Designing an antibody Fv against a DUF424 family protein

The starting design is an antibody Fv whose heavy chain (HC) and light chain (LC) both rest against the target, a DUF424 family protein from Nitrososphaerota. Structures here are computed rather than measured, and every effect described rests on a predicted score for the interface.

Target sequence: MHVEQNRQSRRLMSEEYAVRKMLYKGSLMVNICDKELLGRTLKEGELEVNISKDYFYEQLMDKEGIIALLKECSIANLVGEKTIENALRLKLASELSIRRIDNVPFLMIFKFTSGY

Starting design: VH: DVQLQESGPSLVKPSQTLSLTCSVTGDSISDHSWSWIRKFPGNRLEYMGYVFDEDFQFYNPSLKSRISITRDTSKNQYYLDLNSVTTEDTATYYCANVSGVYWGQGTLVTVSA VL: DIVLTQSPATLSVTPGNSVSLSCRASQSVFAFLHWYQQKSHESPRLLIKYASIRVSGIPSRFRGRGRGTRFRLSINSVETEDFGMYFCQQSFPTNSTFGGGTKLEIK

Backbone model:
Amino acid sequence: MHVEQNRQSRRLMSEEYAVRKMLYKGSLMVNICDKELLGRTLKEGELEVNISKDYFYEQLMDKEGIIALLKECSIANLVGEKTIENALRLKLASELSIRRIDNVPFLMIFKFTSGY
Amino acid sequence: DVQLQESGPSLVKPSQTLSLTCSVTGDSISDHSWSWIRKFPGNRLEYMGYVFDEDFQFYNPSLKSRISITRDTSKNQYYLDLNSVTTEDTATYYCANVSGVYWGQGTLVTVSA
Amino acid sequence: DIVLTQSPATLSVTPGNSVSLSCRASQSVFAFLHWYQQKSHESPRLLIKYASIRVSGIPSRFRGRGRGTRFRLSINSVETEDFGMYFCQQSFPTNSTFGGGTKLEIK
Repeated sequence: MHVEQNRQSRRLMSEEYAVRKMLYKGSLMVNICDKELLGRTLKEGELEVNISKDYFYEQLMDKEGIIALLKECSIANLVGEKTIENALRLKLASELSIRRIDNVPFLMIFKFTSGY
Repeated sequence: DVQLQESGPSLVKPSQTLSLTCSVTGDSISDHSWSWIRKFPGNRLEYMGYVFDEDFQFYNPSLKSRISITRDTSKNQYYLDLNSVTTEDTATYYCANVSGVYWGQGTLVTVSA
Repeated sequence: DIVLTQSPATLSVTPGNSVSLSCRASQSVFAFLHWYQQKSHESPRLLIKYASIRVSGIPSRFRGRGRGTRFRLSINSVETEDFGMYFCQQSFPTNSTFGGGTKLEIK
């Protein structure tokens, strides 16, 4: 009764992204971070940033889900190397827009979608 | 390979708490989100909620005062507790991961006096 | 509450013919719409995620389309193993709901 299909399903369990989806004035806004960053406090000089579960964490998603979110969203708040690489591959932002705090990259994306 | 198995009573009396266990093998539950779904007579599916970790769960608003979904990472299990059941809670209960790739076989629970 | 309305309720088809199943959402779910197959005495089987992405191992005759409020599942050249129930599910934002299902049966 053992079949090869079960092994392929393990790749779908590669849910490496923490995600919070919300509507902001009717537009899709997403907060996404690399899963392993959840709960970390980042420090740079006097600046202290906590990667809060309340802000980023409603569910886990795989790469295909993140790509769907990034294509659909109007506003994205992205934290982490893996998360941001997806946005760069989709050409949604430039590497020059990335801010690093405690060597962790941050990227905020605003899309102009005048009627589109 | 990942497998999910529901276990618990098949018959529960009205006003009691329905308690089910989902046993997960082939992967750790710590790294994933886990849900309960039920199917009523007549083929209607209802998403009941999921557990993410000890600090975060989501519950269907229609069940929120009655439902609890918890986990025990040391046993690699997660649980459903549904309080104050009525005959309208008679359904086949499934555990599944949130992405819907893995499902248990389902367990029929009948609520009857 | 996002209501998903599936139509038709029952669809009879001769194997070899193609069919299209509809799922309509009461408000936009963007692309967060998924399709499941459920045969008698089996658990649901995920076919399509995020409106159009076929799950690994699902035959290419299954194809999903749509975004917003209107979605379709197409099955080209229906095979005998395809008969059963089909459900759509939305996952936006967190309070997921299912459609009422379409029964695909042999004509």

Numbering runs sequentially along each chain, without an antibody numbering scheme. Binder residues are marked HC or LC, and unmarked residues belong to the target.

At the outset, HC CDR-H2 lies against Tyr57 and Glu58, with a salt bridge from HC Asp53 to Lys53. LC Phe30 and LC Phe92 cover the strand residues Leu23 and Leu28, while LC Phe32 and LC Tyr50 lie along the helix running from Glu64 to Glu72. In the framework, LC Lys49 pairs with Asp62 and Glu64, and LC Arg67 with Glu72. Each step modifies the parent sequence, meaning the best design so far, and is compared with it.

Step 1. HC F56Y leaves the score about level, and the parent sequence stays. This CDR-H2 ring moves from Glu58 to Tyr57, and HC His32 gains a hydrogen bond to the Leu12 backbone. The added hydroxyl finds no partner, so the swap seems to trade one contact for a similar one.

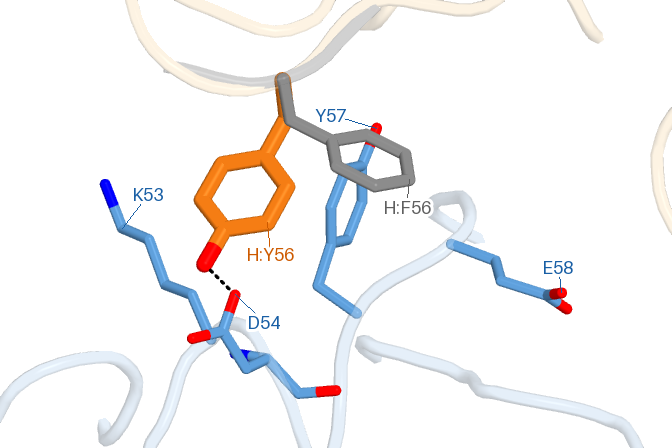
HC F56Y near target Lys53, Asp54, Tyr57 and Glu58, with the old side chain gray, the new one orange and target residues blue. Dashes in these pictures mark polar contacts in a single prediction; only those that persist from model to model count as bonds in the text.

Step 2. HC S33N + HC F52Y is on a par with the parent sequence and is not kept. HC Asn33 in CDR-H1 reaches Leu60, which serine only grazed. HC Tyr52 in CDR-H2 keeps the contact with Tyr57 and adds hydrogen bonds to the backbone of Glu58 and Gln59. Such bonds may do little more than repay the cost of displacing water.

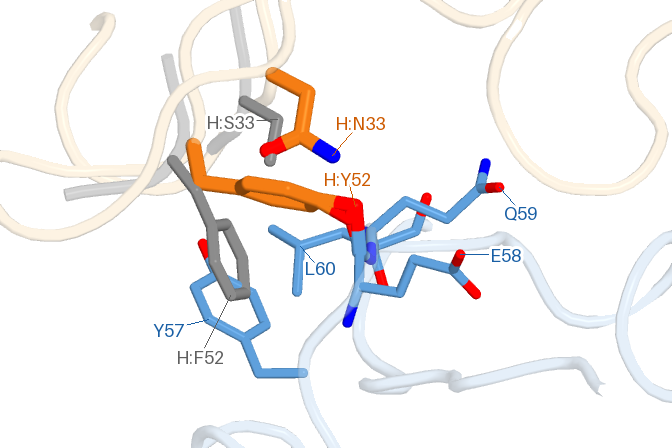
HC S33N + HC F52Y beside target Tyr57, Glu58, Gln59 and Leu60.

Step 3. LC A31S makes no real difference to the score, so it is set aside. Alanine in CDR-L1 scarcely meets Glu72, whereas serine hydrogen-bonds to it through both backbone and side chain. A hydroxyl suits a carboxylate, but these bonds bring no evident gain here.

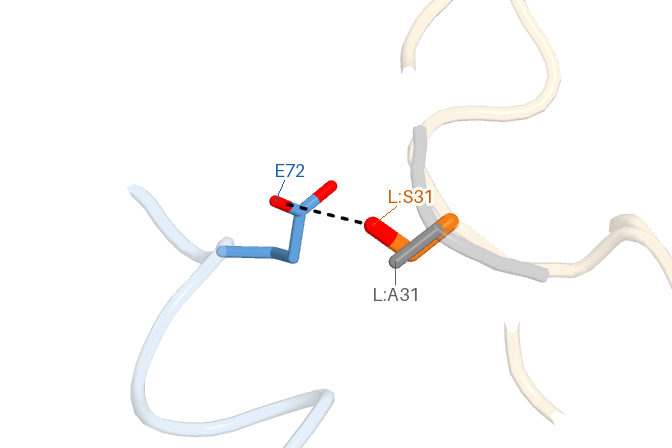
LC A31S beside target Glu72.

Step 4. LC P93S is superior by the score and becomes the parent sequence. The CDR-L3 proline had a backbone hydrogen bond to Lys21. Serine makes no lasting contact, and the backbone bond from LC Ser91 to Lys21 goes too. The contacts do not explain the gain, though removing proline may let the loop settle more comfortably.

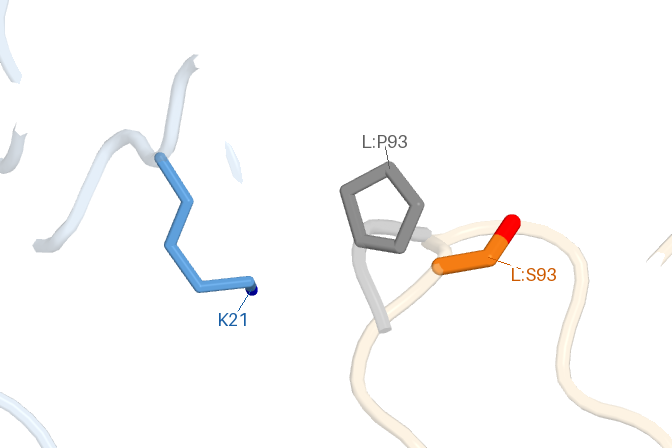
LC P93S near target Lys21.

Step 5. LC F30H + LC F32Y is far inferior by the score and is dropped. In CDR-L1, LC His30 hydrogen-bonds to Glu72 but gives up Leu23 and Leu28, which phenylalanine covered. LC Tyr32 stays against Met61 and Leu69 and adds bonds to the backbone of Gly65 and Leu69. Both swaps bring polar groups to a largely nonpolar surface, a plausible cost that cannot be divided between them here.

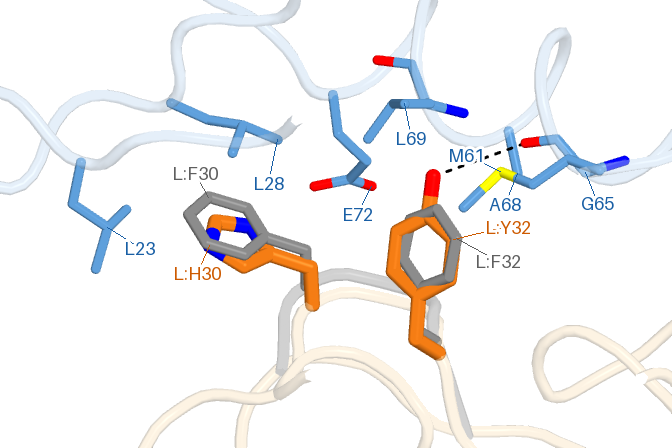
LC F30H + LC F32Y among target Leu23, Leu28, Met61, Gly65, Ala68, Leu69 and Glu72.

Step 6. With LC K49R the score is essentially unchanged, and lysine remains. Arginine at this framework position makes the same salt bridges to Asp62 and Glu64. Either positive side chain appears to satisfy the acidic pair.

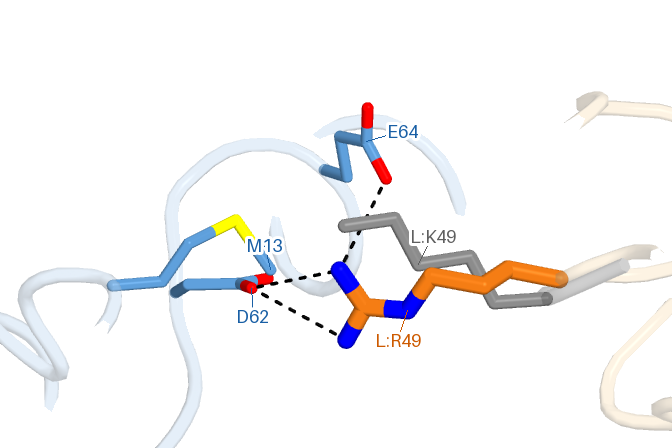
LC K49R with target Met13, Asp62 and Glu64.

Step 7. HC H32Y + HC F52Y proves superior by the score, and both swaps enter the parent sequence. HC His32 in CDR-H1 touched only Leu12, while the larger tyrosine lies along Leu12, Met13 and Ser14. HC Tyr52 keeps Leu60, leaves Tyr57 and hydrogen-bonds to Lys35. LC Tyr50 also gains a bond to the Gly65 backbone. Wider coverage of the loop may help, but neither swap is tested alone.

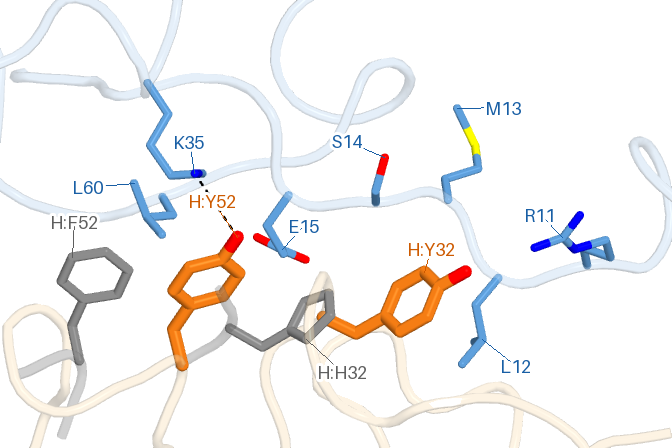
HC H32Y + HC F52Y with target Arg11 through Glu15, Lys35 and Leu60.

Step 8. HC D55E + HC F56Y + LC A31S scores much like the parent sequence, which stands. In CDR-H2, the longer HC Glu55 forms a salt bridge with Lys53, replacing a backbone hydrogen bond. LC Ser31 again bonds to Glu72. HC Phe56 by now sits among Lys35, Leu38, Lys53, Tyr57 and Leu60, and tyrosine there loses Lys35. Gains and losses may be cancelling.

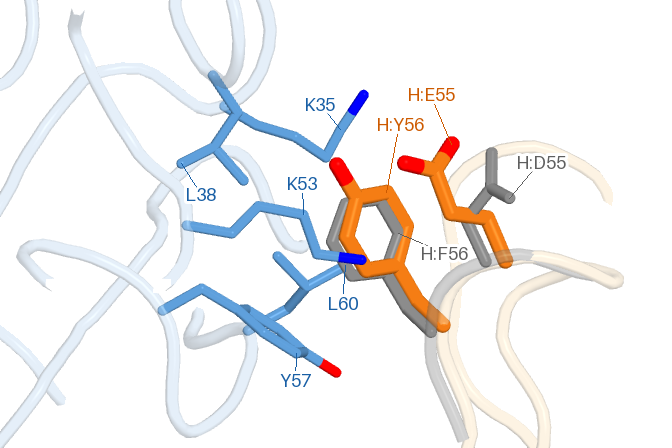
HC D55E + HC F56Y with target Lys35, Leu38, Lys53, Tyr57 and Leu60.

Step 9. HC V98Y + LC K49Y + LC T94H comes out inferior by the score and is discarded. HC Tyr98 in CDR-H3 bonds to Gln59, and LC His94 in CDR-L3 to the Glu58 backbone, where the old residues made only glancing contact. LC Tyr49 reaches Arg10 but exchanges the salt bridge with Glu64 for a hydrogen bond. Losing that charge is one possible cause, since arginine preserved both the bridge and the score.

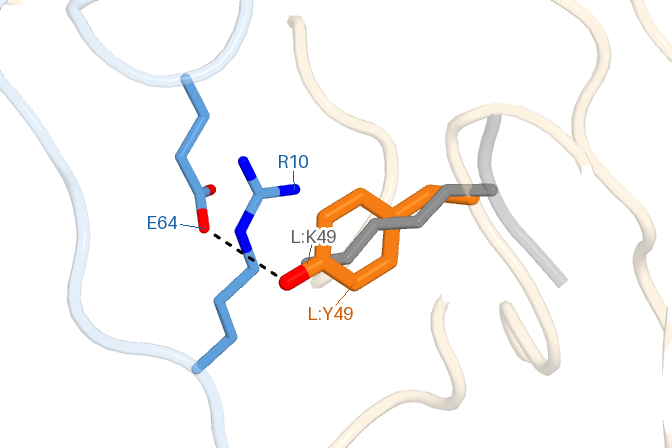
LC K49Y with target Arg10 and Glu64.

Step 10. By the score, HC D55F + HC Y102R + LC F30K is far inferior, and none of it is kept. HC Phe55 loses the aspartate's hold on Lys53. HC Arg102 in CDR-H3 still touches Leu12 and bonds to the Arg10 backbone, but puts positive charge beside Arg10. LC Lys30 abandons Leu23 and Leu28, as histidine did. The backbone bond between HC Asp31 and Glu15 also disappears. Charge repulsion and uncovered leucines could both contribute.

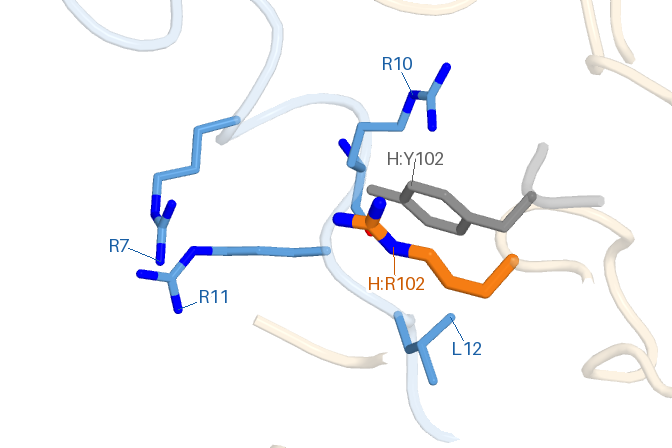
HC Y102R near target Arg7, Arg10, Arg11 and Leu12.

Step 11. LC F32Y alone is inferior by the score, so phenylalanine stays. The ring still meets Ala68 and Leu69, and tyrosine adds hydrogen bonds to the backbone of Gly65 and Leu69. However, the bonds from LC Tyr50 to Gly65 and from HC Asp31 to Glu15 are lost. The hydroxyl probably fits poorly against the helix, which may explain part of step 5.

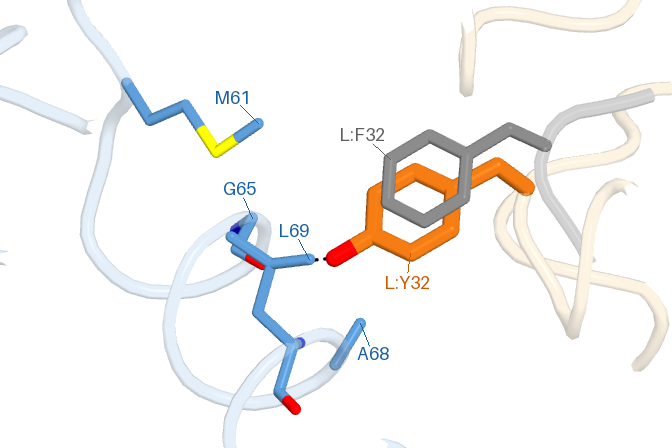
LC F32Y against target Met61, Gly65, Ala68 and Leu69.

Step 12. LC Y50F roughly ties with the parent sequence and is not adopted. The CDR-L2 ring still lies over Glu64, Gly65 and Ala68, and only its hydrogen bond to the Gly65 backbone goes. That bond appears dispensable.

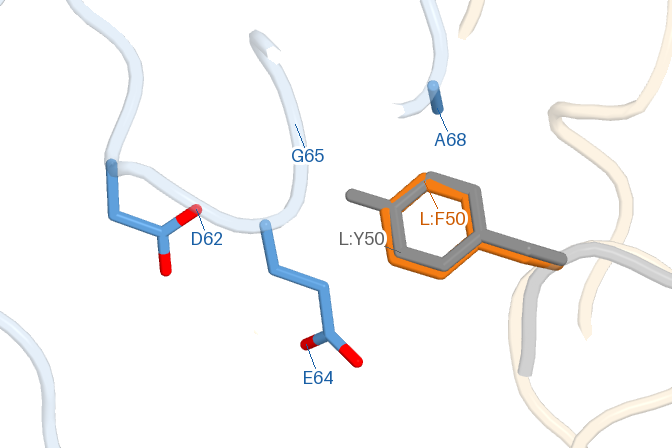
LC Y50F over target Asp62, Glu64, Gly65 and Ala68.

Step 13. HC D31P + LC F30Y + LC Y50K is neither superior nor inferior by the score, and the parent sequence holds. HC Pro31 in CDR-H1 exchanges the backbone bond with Glu15 for one to Ser14. LC Tyr30 loses Leu23 but, unlike histidine or lysine, keeps Leu28. LC Lys50 gives up Gly65 and forms a salt bridge with Glu64, which may offset the losses, including the bond from HC Tyr52 to Lys35.

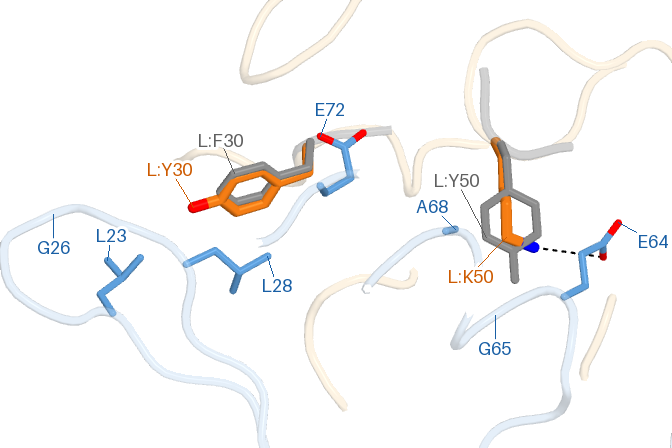
LC F30Y + LC Y50K with target Leu23, Gly26, Leu28, Glu64, Gly65, Ala68 and Glu72.

Step 14. HC D55E + LC A31S + LC S96Y is superior by the score, and all three pass into the parent sequence. HC Glu55 bridges to Lys53 and LC Ser31 bonds to Glu72, as before. LC Tyr96 in CDR-L3 reaches Gln59 with a hydrogen bond, where serine had no stable contact. LC Ser56 gains a backbone bond to Arg10, while LC Tyr50 loses its bond to Gly65. This differs from step 8 both in adding LC Tyr96 and in keeping HC Phe56, so no single swap earns the credit.

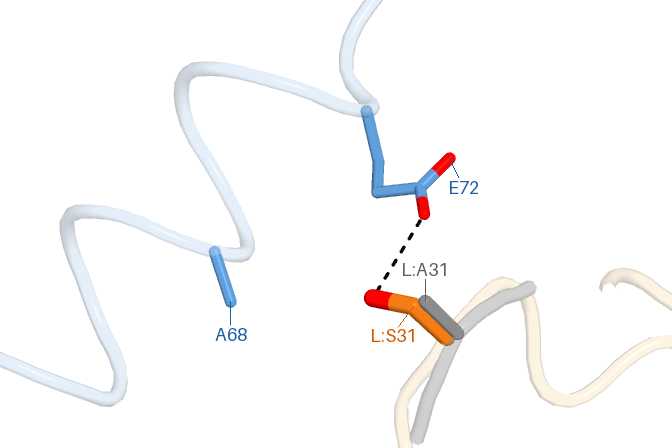
LC A31S beside target Ala68 and Glu72.

Step 15. The score hardly moves with HC Y32F + HC V101T + HC Y102N, and the set is left out. HC Phe32 covers Leu12 through Ser14 just as tyrosine did, suggesting that the ring matters more than its hydroxyl. In CDR-H3, HC Thr101 and HC Asn102 lose their predecessors' contacts with Arg10 and merely brush Leu12. The hold on Arg10 seems to count for little.

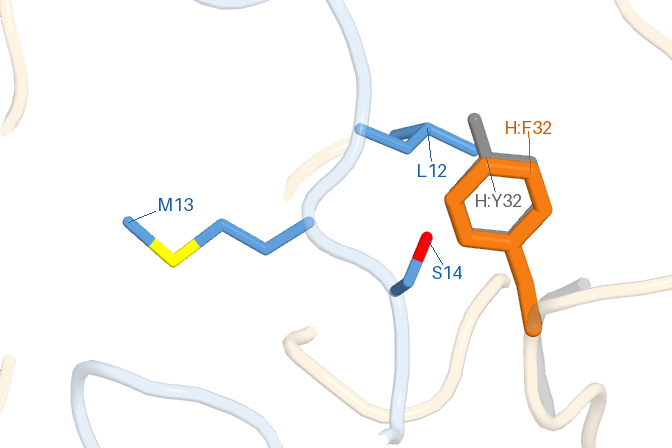
HC Y32F along target Leu12, Met13 and Ser14.

Step 16. HC Y32F + HC Y50L + LC S56I is inferior by the score and is rejected. The binder shifts on the target, and HC Phe32 now meets Arg10 and Met13, leaving Leu12 and Ser14. HC Leu50 in CDR-H2 loses a faint contact with Gln59, and LC Ile56 in CDR-L2 loses Arg10. CDR-H2 gains new polar contacts, but HC Asp31 releases Glu15 and HC Trp34 leaves Leu12. Since HC Phe32 was tolerated in step 15, the other swaps are likelier causes.

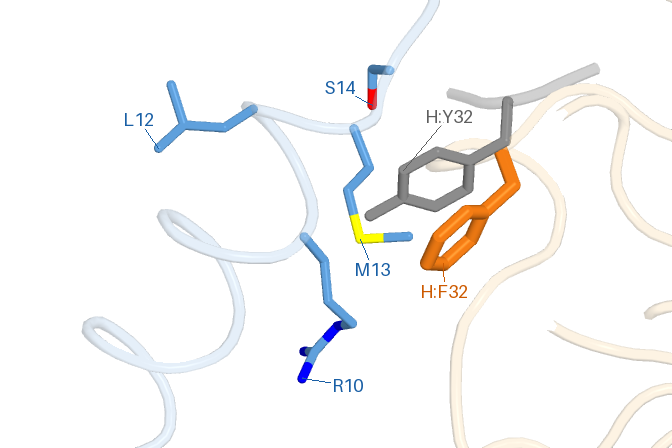
HC Y32F with target Arg10, Leu12, Met13 and Ser14.

Step 17. For HC D31S + LC Y96W the score is inferior, and the parent sequence is retained. HC Ser31 loses the backbone bond with Glu15 and only skims Ser14. The bulkier LC Trp96 lacks tyrosine's hydroxyl and no longer bonds to Gln59. Either loss could matter, although the Glu15 bond also went in step 13 without a net penalty.

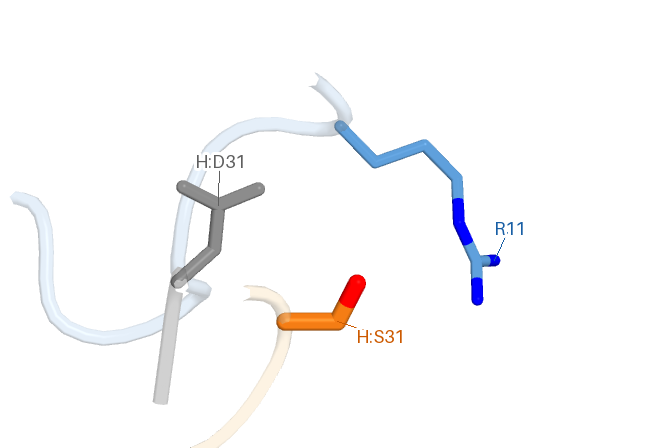
HC D31S near target Arg11, with the old binder laid onto the new pose.

Step 18. HC F56Y is inferior by the score on this parent sequence and is not taken up. Tyrosine keeps Leu38, Lys53 and Tyr57 but loses Lys35 and Leu60, and LC Ser56 loses its bond to Arg10. The swap was neutral in step 1, when the ring had little contact. Now that the ring is more enclosed, there is probably less room for a hydroxyl, which may also have masked a gain in step 8.

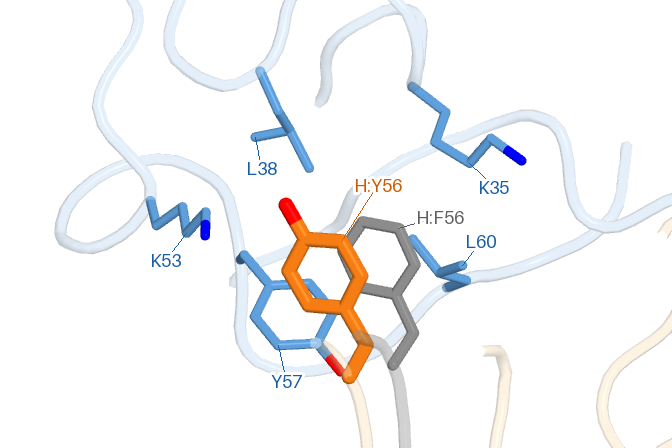
HC F56Y among target Lys35, Leu38, Lys53, Tyr57 and Leu60.

The best design is the one from step 14, carrying HC H32Y + HC F52Y + HC D55E + LC A31S + LC P93S + LC S96Y. It is far superior to the start by the score, and its interface is predicted with confidence.

Final design: VH: DVQLQESGPSLVKPSQTLSLTCSVTGDSISDYSWSWIRKFPGNRLEYMGYVYDEEFQFYNPSLKSRISITRDTSKNQYYLDLNSVTTEDTATYYCANVSGVYWGQGTLVTVSA VL: DIVLTQSPATLSVTPGNSVSLSCRASQSVFSFLHWYQQKSHESPRLLIKYASIRVSGIPSRFRGRGRGTRFRLSINSVETEDFGMYFCQQSFSTNYTFGGGTKLEIK

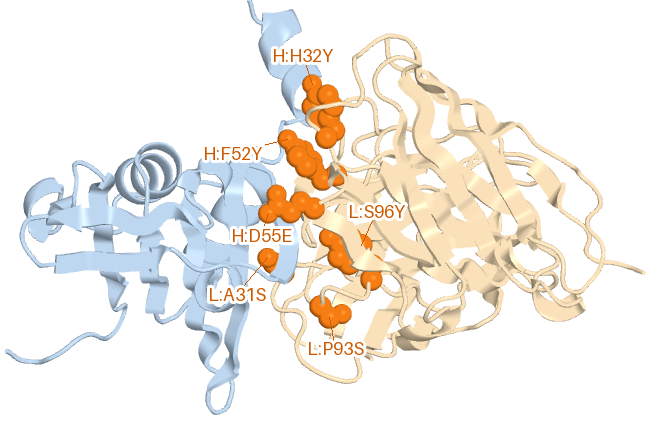
The whole final complex, with the target pale blue, the binder pale orange and side chains that differ from the start as orange spheres.

The predictions favor aromatic rings on the target's nonpolar patches. These are LC Phe30 and LC Phe92 over Leu23 and Leu28, LC Phe32 against Ala68 and Leu69, HC Phe56 between Leu38, Tyr57 and Leu60, and tyrosine or phenylalanine at HC 32 along Leu12 to Ser14. Around them, the favored design matches charges, with HC Glu55 at Lys53, a positive residue at LC 49 for Glu64, and LC Arg67 at Glu72. Hydroxyls at HC 52, LC 31 and LC 96 reach Lys35, Glu72 and Gln59, though their separate benefits are unproven. Serine is preferred to proline at LC 93.

The predictions argue against tyrosine at LC 32, or at HC 56 once that ring is enclosed. On the weaker evidence of combined swaps, they also disfavor histidine or lysine at LC 30, an uncharged residue at LC 49 and positive charge beside Arg10. Extra hydrogen bonds alone are no assurance of tighter predicted binding, especially when they disturb existing packing.